# Designing an antibody Fv against the VCA0042 PilZ domain

The target was the PilZ domain of VCA0042, a cyclic di-GMP binding protein from Vibrio cholerae serotype O1.

Target sequence: QLRKEPRFELNLAGKVLFDEHRGDCELRDLSRSGCRFITPPLGKTYQVGDLVALEIFSDLRGTKTFPPLTGKICNLQRSLHHARYGLEFNEEGRNNAKNL

Starting Fv, numbered sequentially along each chain: VH: QVQLQESGPGLVKPSQTLSLTCSFSGFSLENDELAVGWIRQPSGKGLEWLAHIAKGDKTKYNPSLKSRLTISKDTSKNQVSLKITSVTAADTAVYFCARVDRILNTFDSWGQGTLVTVSS VL: DIQMTQSTSSLSASVGDRVTITCRASQSIDNLLNWYQQKPGKAVKLLIYWARFLQSGVPSRFSGSGSGTDYTLTISSLQQEDFATYFCQQGLRLPWTFGQGTKLEIK

Folding the sequences together gives this model.
């Protein structure tokens, strides 16, 4: 059983864009091919296959952002406290992830 | 490389149906992150988004023209077609097709446009 | 619908100038603002997406800024090939809408 790439744990606030909806999110880990993020439990629910962009803040005041992390929802797990999503990056998302 | 090219009739009489075809290469609408859409520009005026279509025949139309527009695709031929019914002089414009990035909401590659004139 | 306004329809400048083009939305668009370059007889080109990110292959003399309703495109040192018409477009709400354009001409 081989590991392809490391995952880096982090806690960065941001926004998730899906269609015409923007919601709060928090980026929880990152690798070269994907990431995991959480959202509030009572907010918009995303599904596997949804095309999303994550706008992650690069400063503490939330006035600057990294280039968007783009891709497709590949898994989800809901709890009483948040919804947790896996995002598989497309090519642009992989390129932009290098900036974090 | 990504290329799109519009094909249209050049001249259409009022009340007739305007038909346009976009032929593209360098990508496929099997990729659900992409769509192909149509934007028009009347002479000396701004750009107006008309419609786009993505994998699974997922379509979006500008509500101001929705009753007159039909967009369709042939994924195996890399073609997208637009029909506009009941045309008037107000439909005279250069018509562009463009690739839509459905994640970023951008038109990231465009054709060079084709002029359509509605005149009796 | 969200109206996009480019209050300057035409702008004259010389090669080497720093040029700023502005765009205003009728409501906040959360930085979902894209910039395009149009030259006669040529395909329109995406320059900037989401207010400030440079599209691949676009020269670094182009940059974007702004937030809320007010956005700008800046060309830091104008080149001969930059004389064109520039459009903004909002991507927050369908129908996606464009500004009327700003034509940049040789002085």
């Amino acid at each position: 059983q081989l590991r392809k790439e490391p995952r880096f744990e982090l806690n960065l606030a941001g926004k998730v864009l899906f269609d015409e909806h923007r919601g709060d999110c928090e980026l929880r880990d990152l690798s070269r091919s994907g990431c995991r993020f959480i959202t509030p439990p009572l907010g918009k629910t995303y599904q596997v296959g949804d095309l999303v962009a994550l706008e992650i803040f690069s400063d503490l005041r939330g006035t600057k952002t990294f280039p968007p992390l783009t891709g497709k929802i590949c898994n989800l797990q809901r709890s009483l406290h948040h919804a947790r999503y896996g995002l598989e990056f497309n090519e642009e998302g992989r390129n932009n992830a290098k900036n974090l | 490389q990504v290329q799109l090219q519009e094909s249209g009739p050049g001249l259409v009489k009022p009340s007739q149906t305007l038909s346009l075809t976009c032929s593209f290469s360098g990508f496929s609408l099997e990729n659900d992150e992409l769509a192909v859409g149509w934007i028009r520009q009347p002479s000396g005026k701004g750009l107006e988004w008309l419609a786009h279509i993505a994998k699974g025949d997922k379509t979006k139309y500008n509500p101001s023209l929705k009753s007159r527009l039909t967009i369709s695709k042939d994924t195996s031929k890399n073609q997208v077609s637009l029909k506009i019914t009941s045309v008037t002089a107000a439909d005279t414009a250069v018509y562009f097709c463009a690739r839509v990035d459905r994640i970023l909401n951008t038109f990231d590659s465009w054709g060079q446009g084709t002029l359509v004139t509605v005149s009796s | 619908d969200i109206q996009m306004t480019q209050s300057t329809s035409s702008l004259s400048a010389s090669v080497g100038d720093r040029v700023t083009i502005t765009c205003r939305a009728s409501q906040s668009i959360d930085n979902l603002l894209n910039w395009y370059q149009q030259k006669p007889g040529k395909a329109v080109k995406l320059l900037i997406y989401w207010a400030r990110f440079l599209q691949s292959g676009v020269p670094s003399r182009f940059s974007g800024s702004g937030s809320g309703t007010d956005y700008t495109l800046t060309i830091s040192s104008l080149q001969q090939e930059d004389f064109a018409t520039y459009f903004c477009q909002q991507g927050l709400r369908l129908p996606w809408t464009f500004g009327q354009g700003t034509k940049l001409e040789i002085k």

All structures and binding effects here are computed estimates that would need testing in the lab.

## Along the target's Leu17–Arg22 stretch

As a result of VH Asn105→His and VL Pro95→Ser, predicted affinity rose. VH Asn105 had only grazed target Leu17 and Asp19, whereas the larger histidine ring rested against both. VL position 95 made no lasting contact either way, so histidine was the likelier cause, though the effects were not separated. This variant became the baseline, the design on which further replacements were made.

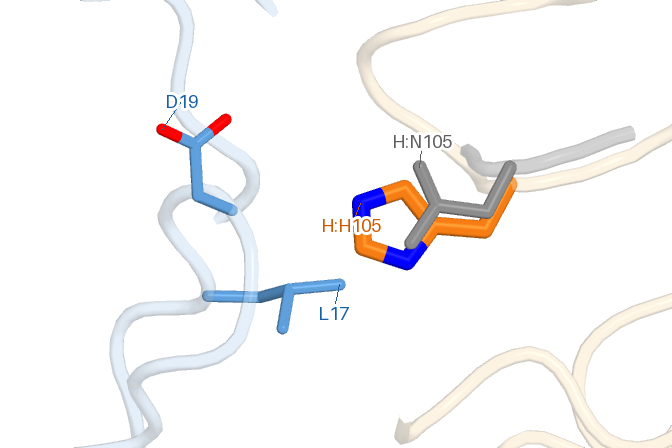
VH Asn105→His beside target Leu17 and Asp19, with the old side chain gray, the new one orange and target residues blue. In every panel, a dashed line is a polar contact in that particular model; the discussion ignores those that don't recur across predictions.

The thing to know about VH His105→Asn with VL Leu32→Gln is that it weakened the modelled interaction. Asparagine let go of target Leu17 and Asp19, and polar glutamine merely brushed target Leu17, where leucine had fitted closely. Poorer cover for that hydrophobic residue was a plausible cause, and the baseline stood.

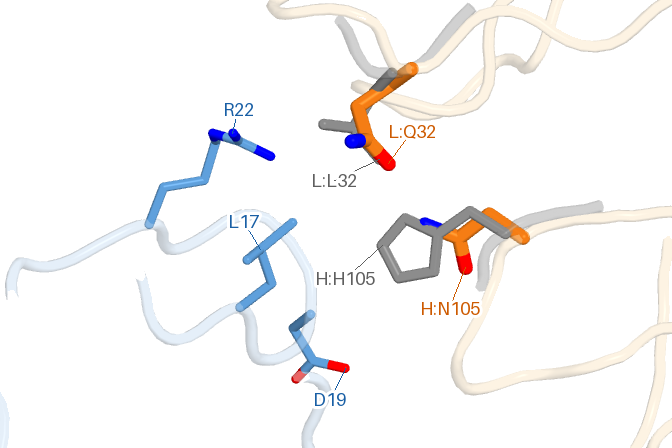
VL Leu32→Gln and VH His105→Asn with target Leu17, Asp19 and Arg22.

Against the target, the variant with VL Asp30→Tyr and VL Arg93→Asn was predicted to perform worse than the baseline. Tyrosine still lay against target Arg22 but could not reproduce aspartate's salt bridge, while asparagine lost arginine's hydrogen bond to the backbone of target Glu20. Either loss may have mattered, and neither replacement was kept.

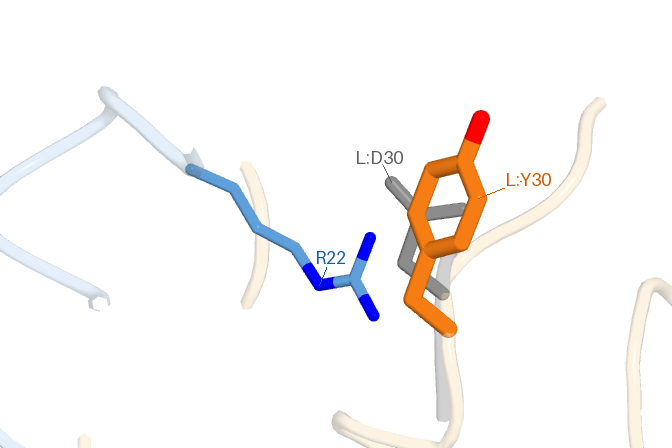
VL Asp30→Tyr next to target Arg22.

## CDR-L2, CDR-H1 and their neighbors

Next came VL Leu32→Trp and VL Phe53→Gly, giving a variant expected to bind far more weakly than the baseline. Glycine removed the ring that had lain across target Phe66, Pro67 and Pro68, a natural partner for aromatic and proline rings. Tryptophan still met target Leu17, but VH His105 no longer did, possibly through crowding. The pair was discarded.

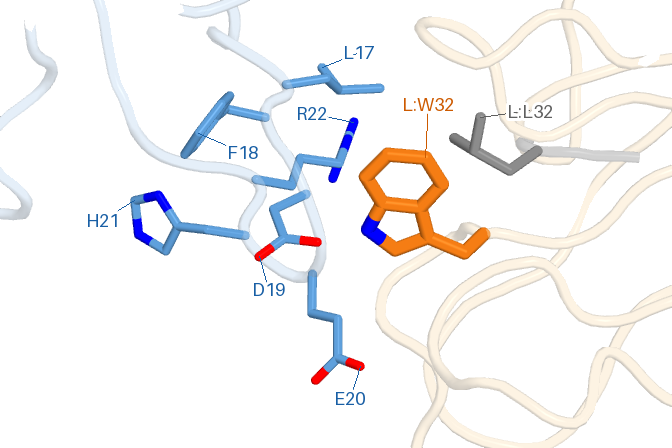
VL Leu32→Trp beside the target stretch from Leu17 to Arg22.

With VH Glu33→Met and VL Phe53→Lys, the Fv was predicted to bind much less avidly. Lysine hydrogen-bonded to target Thr65 and the Phe66 backbone, but the ring's nonpolar contacts were gone. Methionine extended to target Gly71 and Lys72 while giving up a hydrogen bond to target Asn90. This variant was also dropped, and suspicion again fell on the missing phenylalanine.

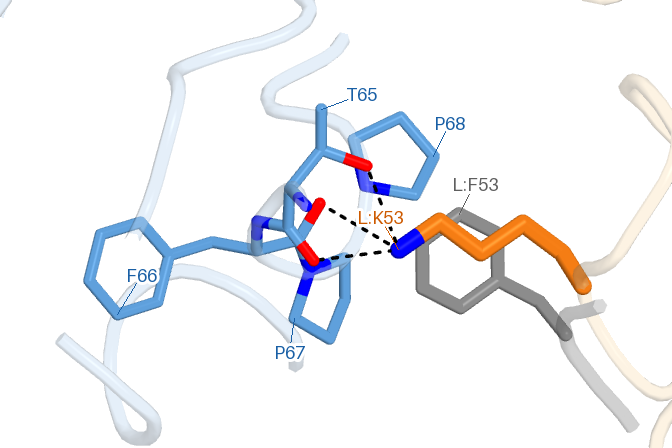
VL Phe53→Lys with target Thr65, Phe66, Pro67 and Pro68.

As a result of VH Glu33→Asp and VL Arg52→Thr, computed affinity fell. The shorter aspartate kept the hydrogen bond to target Asn90 but no longer leaned on target Leu51, and neighboring VH Asp32 lost its salt bridge to target Lys72. Threonine gave up arginine's hydrogen bond to target Thr65. The baseline was unchanged.

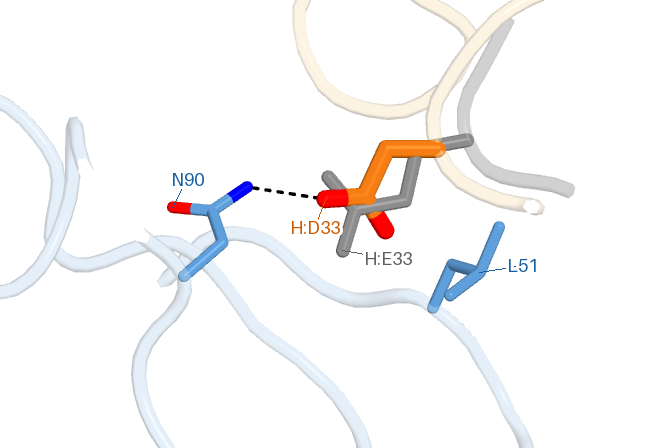
VH Glu33→Asp with target Leu51 and Asn90.

## The periphery and the surface around target Leu17

The thing to know about VH Asn31→Asp, VH Ala54→Gly and VL Gly91→Ala is that together they strengthened the predicted interaction. None of these positions held a lasting target contact before or after, so direct contacts did not explain the gain. The loops may have shifted: VH Asp32 now met target Leu51 and VH Arg102 formed a salt bridge with target Asp19, although hydrogen bonds to target Thr65 and Glu20 disappeared. All three replacements entered the baseline.

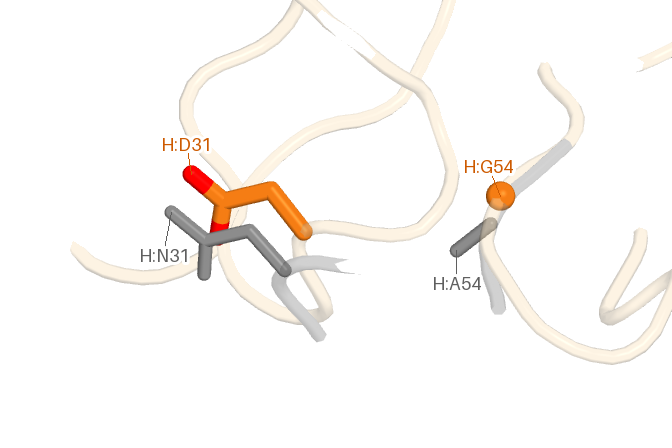
VH Asn31→Asp and VH Ala54→Gly, with no target residue near enough to draw.

The variant carrying VH His105→Thr and VL Trp50→Met performed far worse than the baseline in the predictions. Tryptophan's broad ring had spanned target Leu17, Ala53, Glu55 and Pro68, and slender methionine reached only the last two. Threonine did not engage the target, and VL Leu32 also came away from target Leu17. Uncovering this nonpolar patch probably hurt, and the variant was set aside.

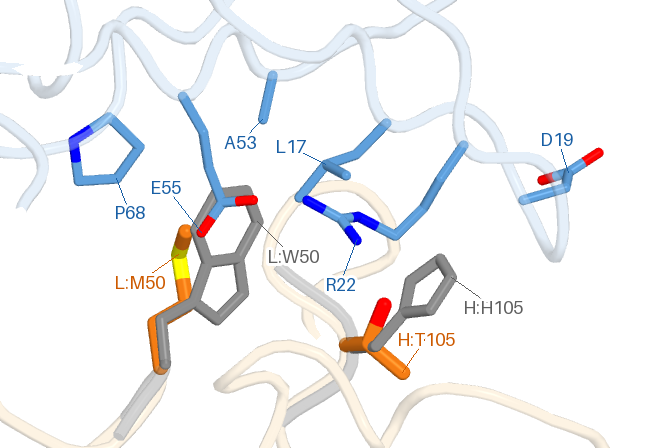
VL Trp50→Met and VH His105→Thr with target Leu17, Asp19, Arg22, Ala53, Glu55 and Pro68.

VH Gly54→Ala, VH His105→Asn and VL Ser95→Pro restored three starting residues, and this Fv was expected to bind more weakly than the baseline. Only VH position 105 touched the target. Asparagine preserved the hydrogen bond that histidine by then made to the backbone of target Asp19, but lost the close fit against target Leu17 and Asp19. That suggested the ring offered more than a hydrogen bond. The reversions were not kept.

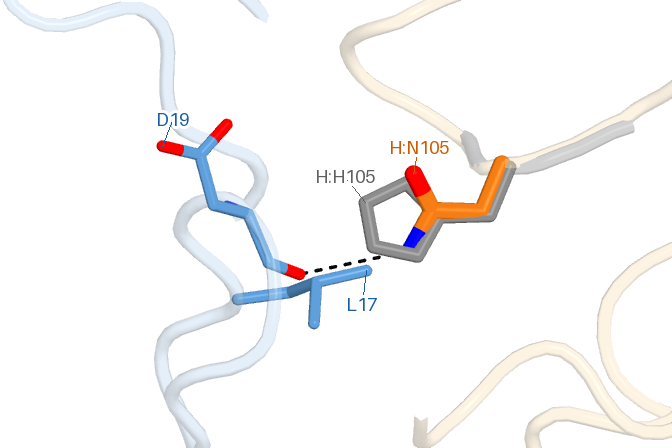
VH His105→Asn beside target Leu17 and Asp19.

## CDR-H3 between target Asp19 and Glu92

With VH Glu33→Asp and VH Asp101→Asn, the predictions pointed to less avid binding. Asparagine turned a close approach between negative charges into a hydrogen bond with target Glu92, which looked helpful. However, aspartate at VH position 33 again fell short of target Leu51, and the salt bridges from VH Asp32 to target Lys72 and from VH Arg102 to target Asp19 vanished. Those losses may have outweighed any benefit, and the baseline stayed.

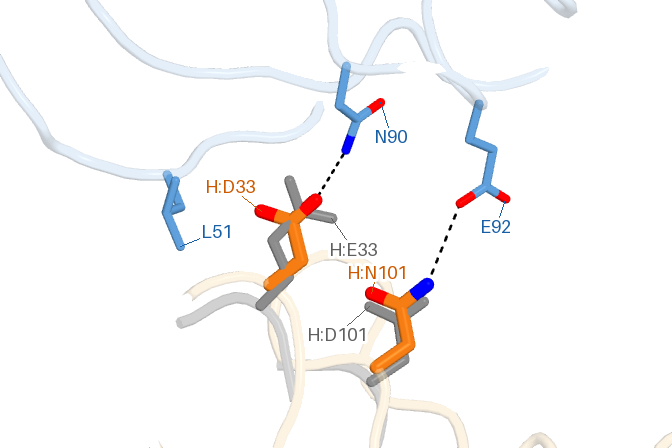
VH Glu33→Asp and VH Asp101→Asn with target Leu51, Asn90 and Glu92.

As a result of VH His105→Arg, VL Arg52→Ser and VL Leu94→Tyr, predicted affinity dropped sharply. Flexible arginine retained the hydrogen bond to the target Asp19 backbone without histidine's snug fit, perhaps the main cost. Serine lost only glancing contacts with target Thr63 and Thr65, and tyrosine lay against target Glu20 as leucine had. None was carried forward.

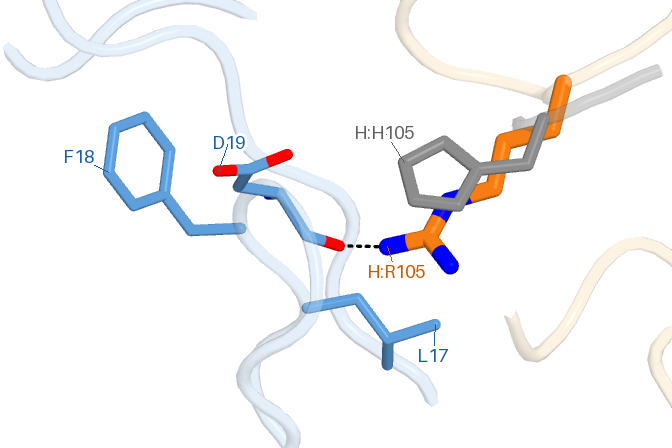
VH His105→Arg with target Leu17, Phe18 and Asp19.

The thing to know about VH Asp101→Asn with VL Trp96→Phe is that it slightly strengthened the modelled interaction. Asparagine only skimmed target Glu92 this time, but its neutral amide presumably eased the repulsion. VL position 96 had no persistent target contact with either ring, and elsewhere VL Asp30 gained a salt bridge to target Lys15. Neither replacement could be credited alone, and both joined the baseline.

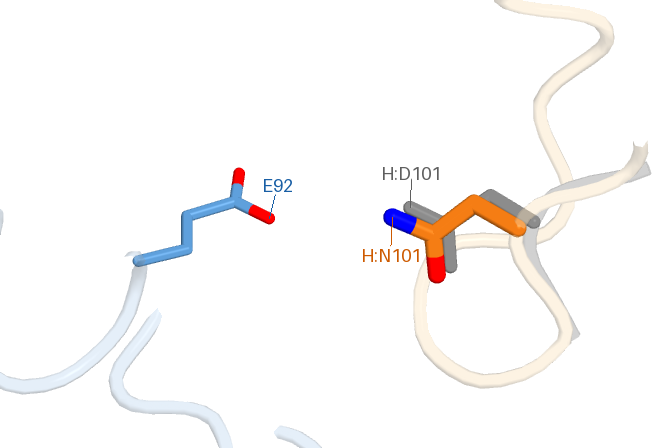
VH Asp101→Asn near target Glu92.

Against the target, the variant with VH Glu33→Asn and VH Arg102→Lys was computed to be about on par with the baseline. Lysine lost only faint contacts with target Asp19 and Leu51. Asparagine, like aspartate earlier, held the hydrogen bond to target Asn90 and left target Leu51, so shortening alone seemed not to explain the aspartate variants. Here the salt bridge from VH Asp32 to target Lys72 survived, which may have made the difference. The baseline was retained.

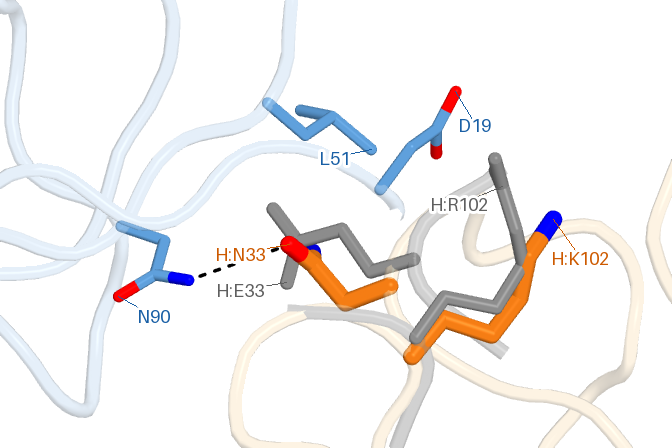
VH Glu33→Asn and VH Arg102→Lys with target Asp19, Leu51 and Asn90.

## The VL loops and VH positions 33 and 105

VL Arg52→Ser and VL Gln55→Glu were evaluated together, and this Fv was expected to bind about as strongly as the baseline. Arginine had only brushed target Thr63, Lys64 and Thr65, while VL position 55 made no stable contact in either form. There was apparently little to lose, and the pair was not adopted.

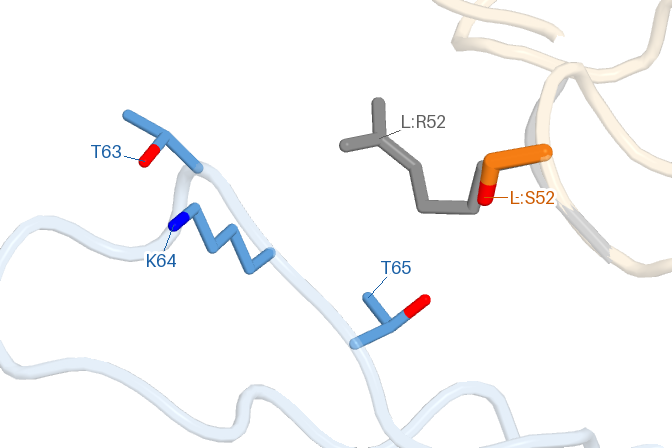
VL Arg52→Ser near target Thr63, Lys64 and Thr65.

With VH His105→Phe, VL Asp30→Trp and VL Tyr49→Arg, the Fv was predicted to bind far less avidly. Tryptophan lay against target Lys15 and Phe57 but forfeited the salt bridges to target Lys15 and Arg22. Phenylalanine touched target Asp19 and Arg22 while missing Leu17. Arginine, in the framework, traded contact with target Pro68 for a salt bridge to target Glu92. The new contacts seemingly did not make up for the old, and the variant was dropped.

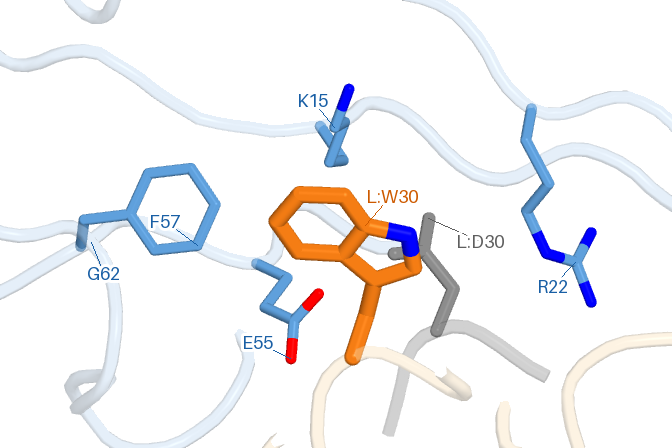
VL Asp30→Trp with target Lys15, Arg22, Glu55, Phe57 and Gly62.

As a result of VH Glu33→Asp and VH His105→Asn, much predicted affinity was lost. Aspartate withdrew from target Leu51, and asparagine only grazed target Leu17 and Asp19. The salt bridge from VH Asp32 to target Lys72 broke again, as did the one from VL Asp30 to target Lys15. Losses at separate sites plausibly added up, and the baseline stood.

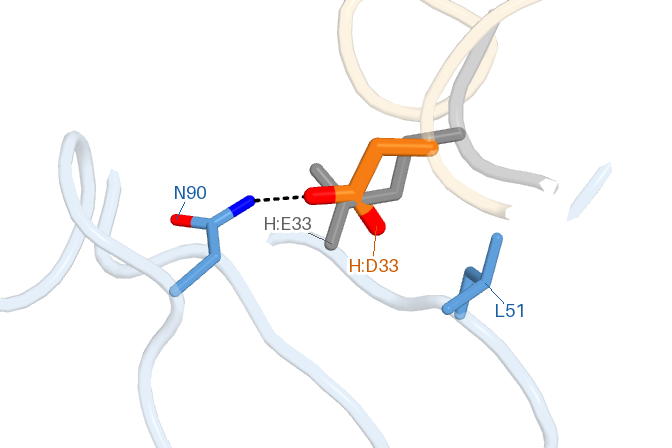
VH Glu33→Asp beside target Leu51 and Asn90.

## The whole interface

The best design carried VH Asn31→Asp, Ala54→Gly, Asp101→Asn and Asn105→His, together with VL Gly91→Ala, Pro95→Ser and Trp96→Phe. It was predicted to be far better than the starting Fv, and its interface was modelled with confidence.

Final Fv: VH: QVQLQESGPGLVKPSQTLSLTCSFSGFSLEDDELAVGWIRQPSGKGLEWLAHIGKGDKTKYNPSLKSRLTISKDTSKNQVSLKITSVTAADTAVYFCARVNRILHTFDSWGQGTLVTVSS VL: DIQMTQSTSSLSASVGDRVTITCRASQSIDNLLNWYQQKPGKAVKLLIYWARFLQSGVPSRFSGSGSGTDYTLTISSLQQEDFATYFCQQALRLSFTFGQGTKLEIK

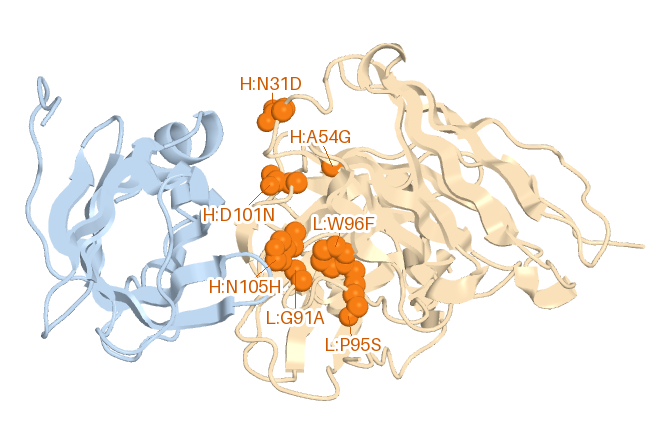
The final complex, with the target pale blue, the binder pale orange and side chains that differ from the start as orange spheres.

The predictions favored close cover of the target's nonpolar surface: VL Trp50 and VL Leu32 around target Leu17, VH His105 across target Leu17 and Asp19, and the ring of VL Phe53 on target Phe66–Pro68. Hydrophobic VH Ile103 and VH Leu104 covered target Leu51, Ala53, Pro68 and Thr70, though neither was varied.

Around that core, they favored complementary polar groups: acidic VL Asp30 facing target Lys15 and Arg22, acidic VH Asp32 facing target Lys72, and glutamate or asparagine at VH position 33 to hydrogen-bond with target Asn90. More tentatively, they preferred a neutral residue at VH position 101, beside target Glu92.

Because replacements always came in groups, preferences at single positions remain inferences. With that caveat, the predictions argued against removing the rings at VL positions 50 and 53, trading VL Asp30 for an aromatic residue, putting aspartate at VH position 33, or exchanging VH His105 for asparagine, threonine, arginine or phenylalanine.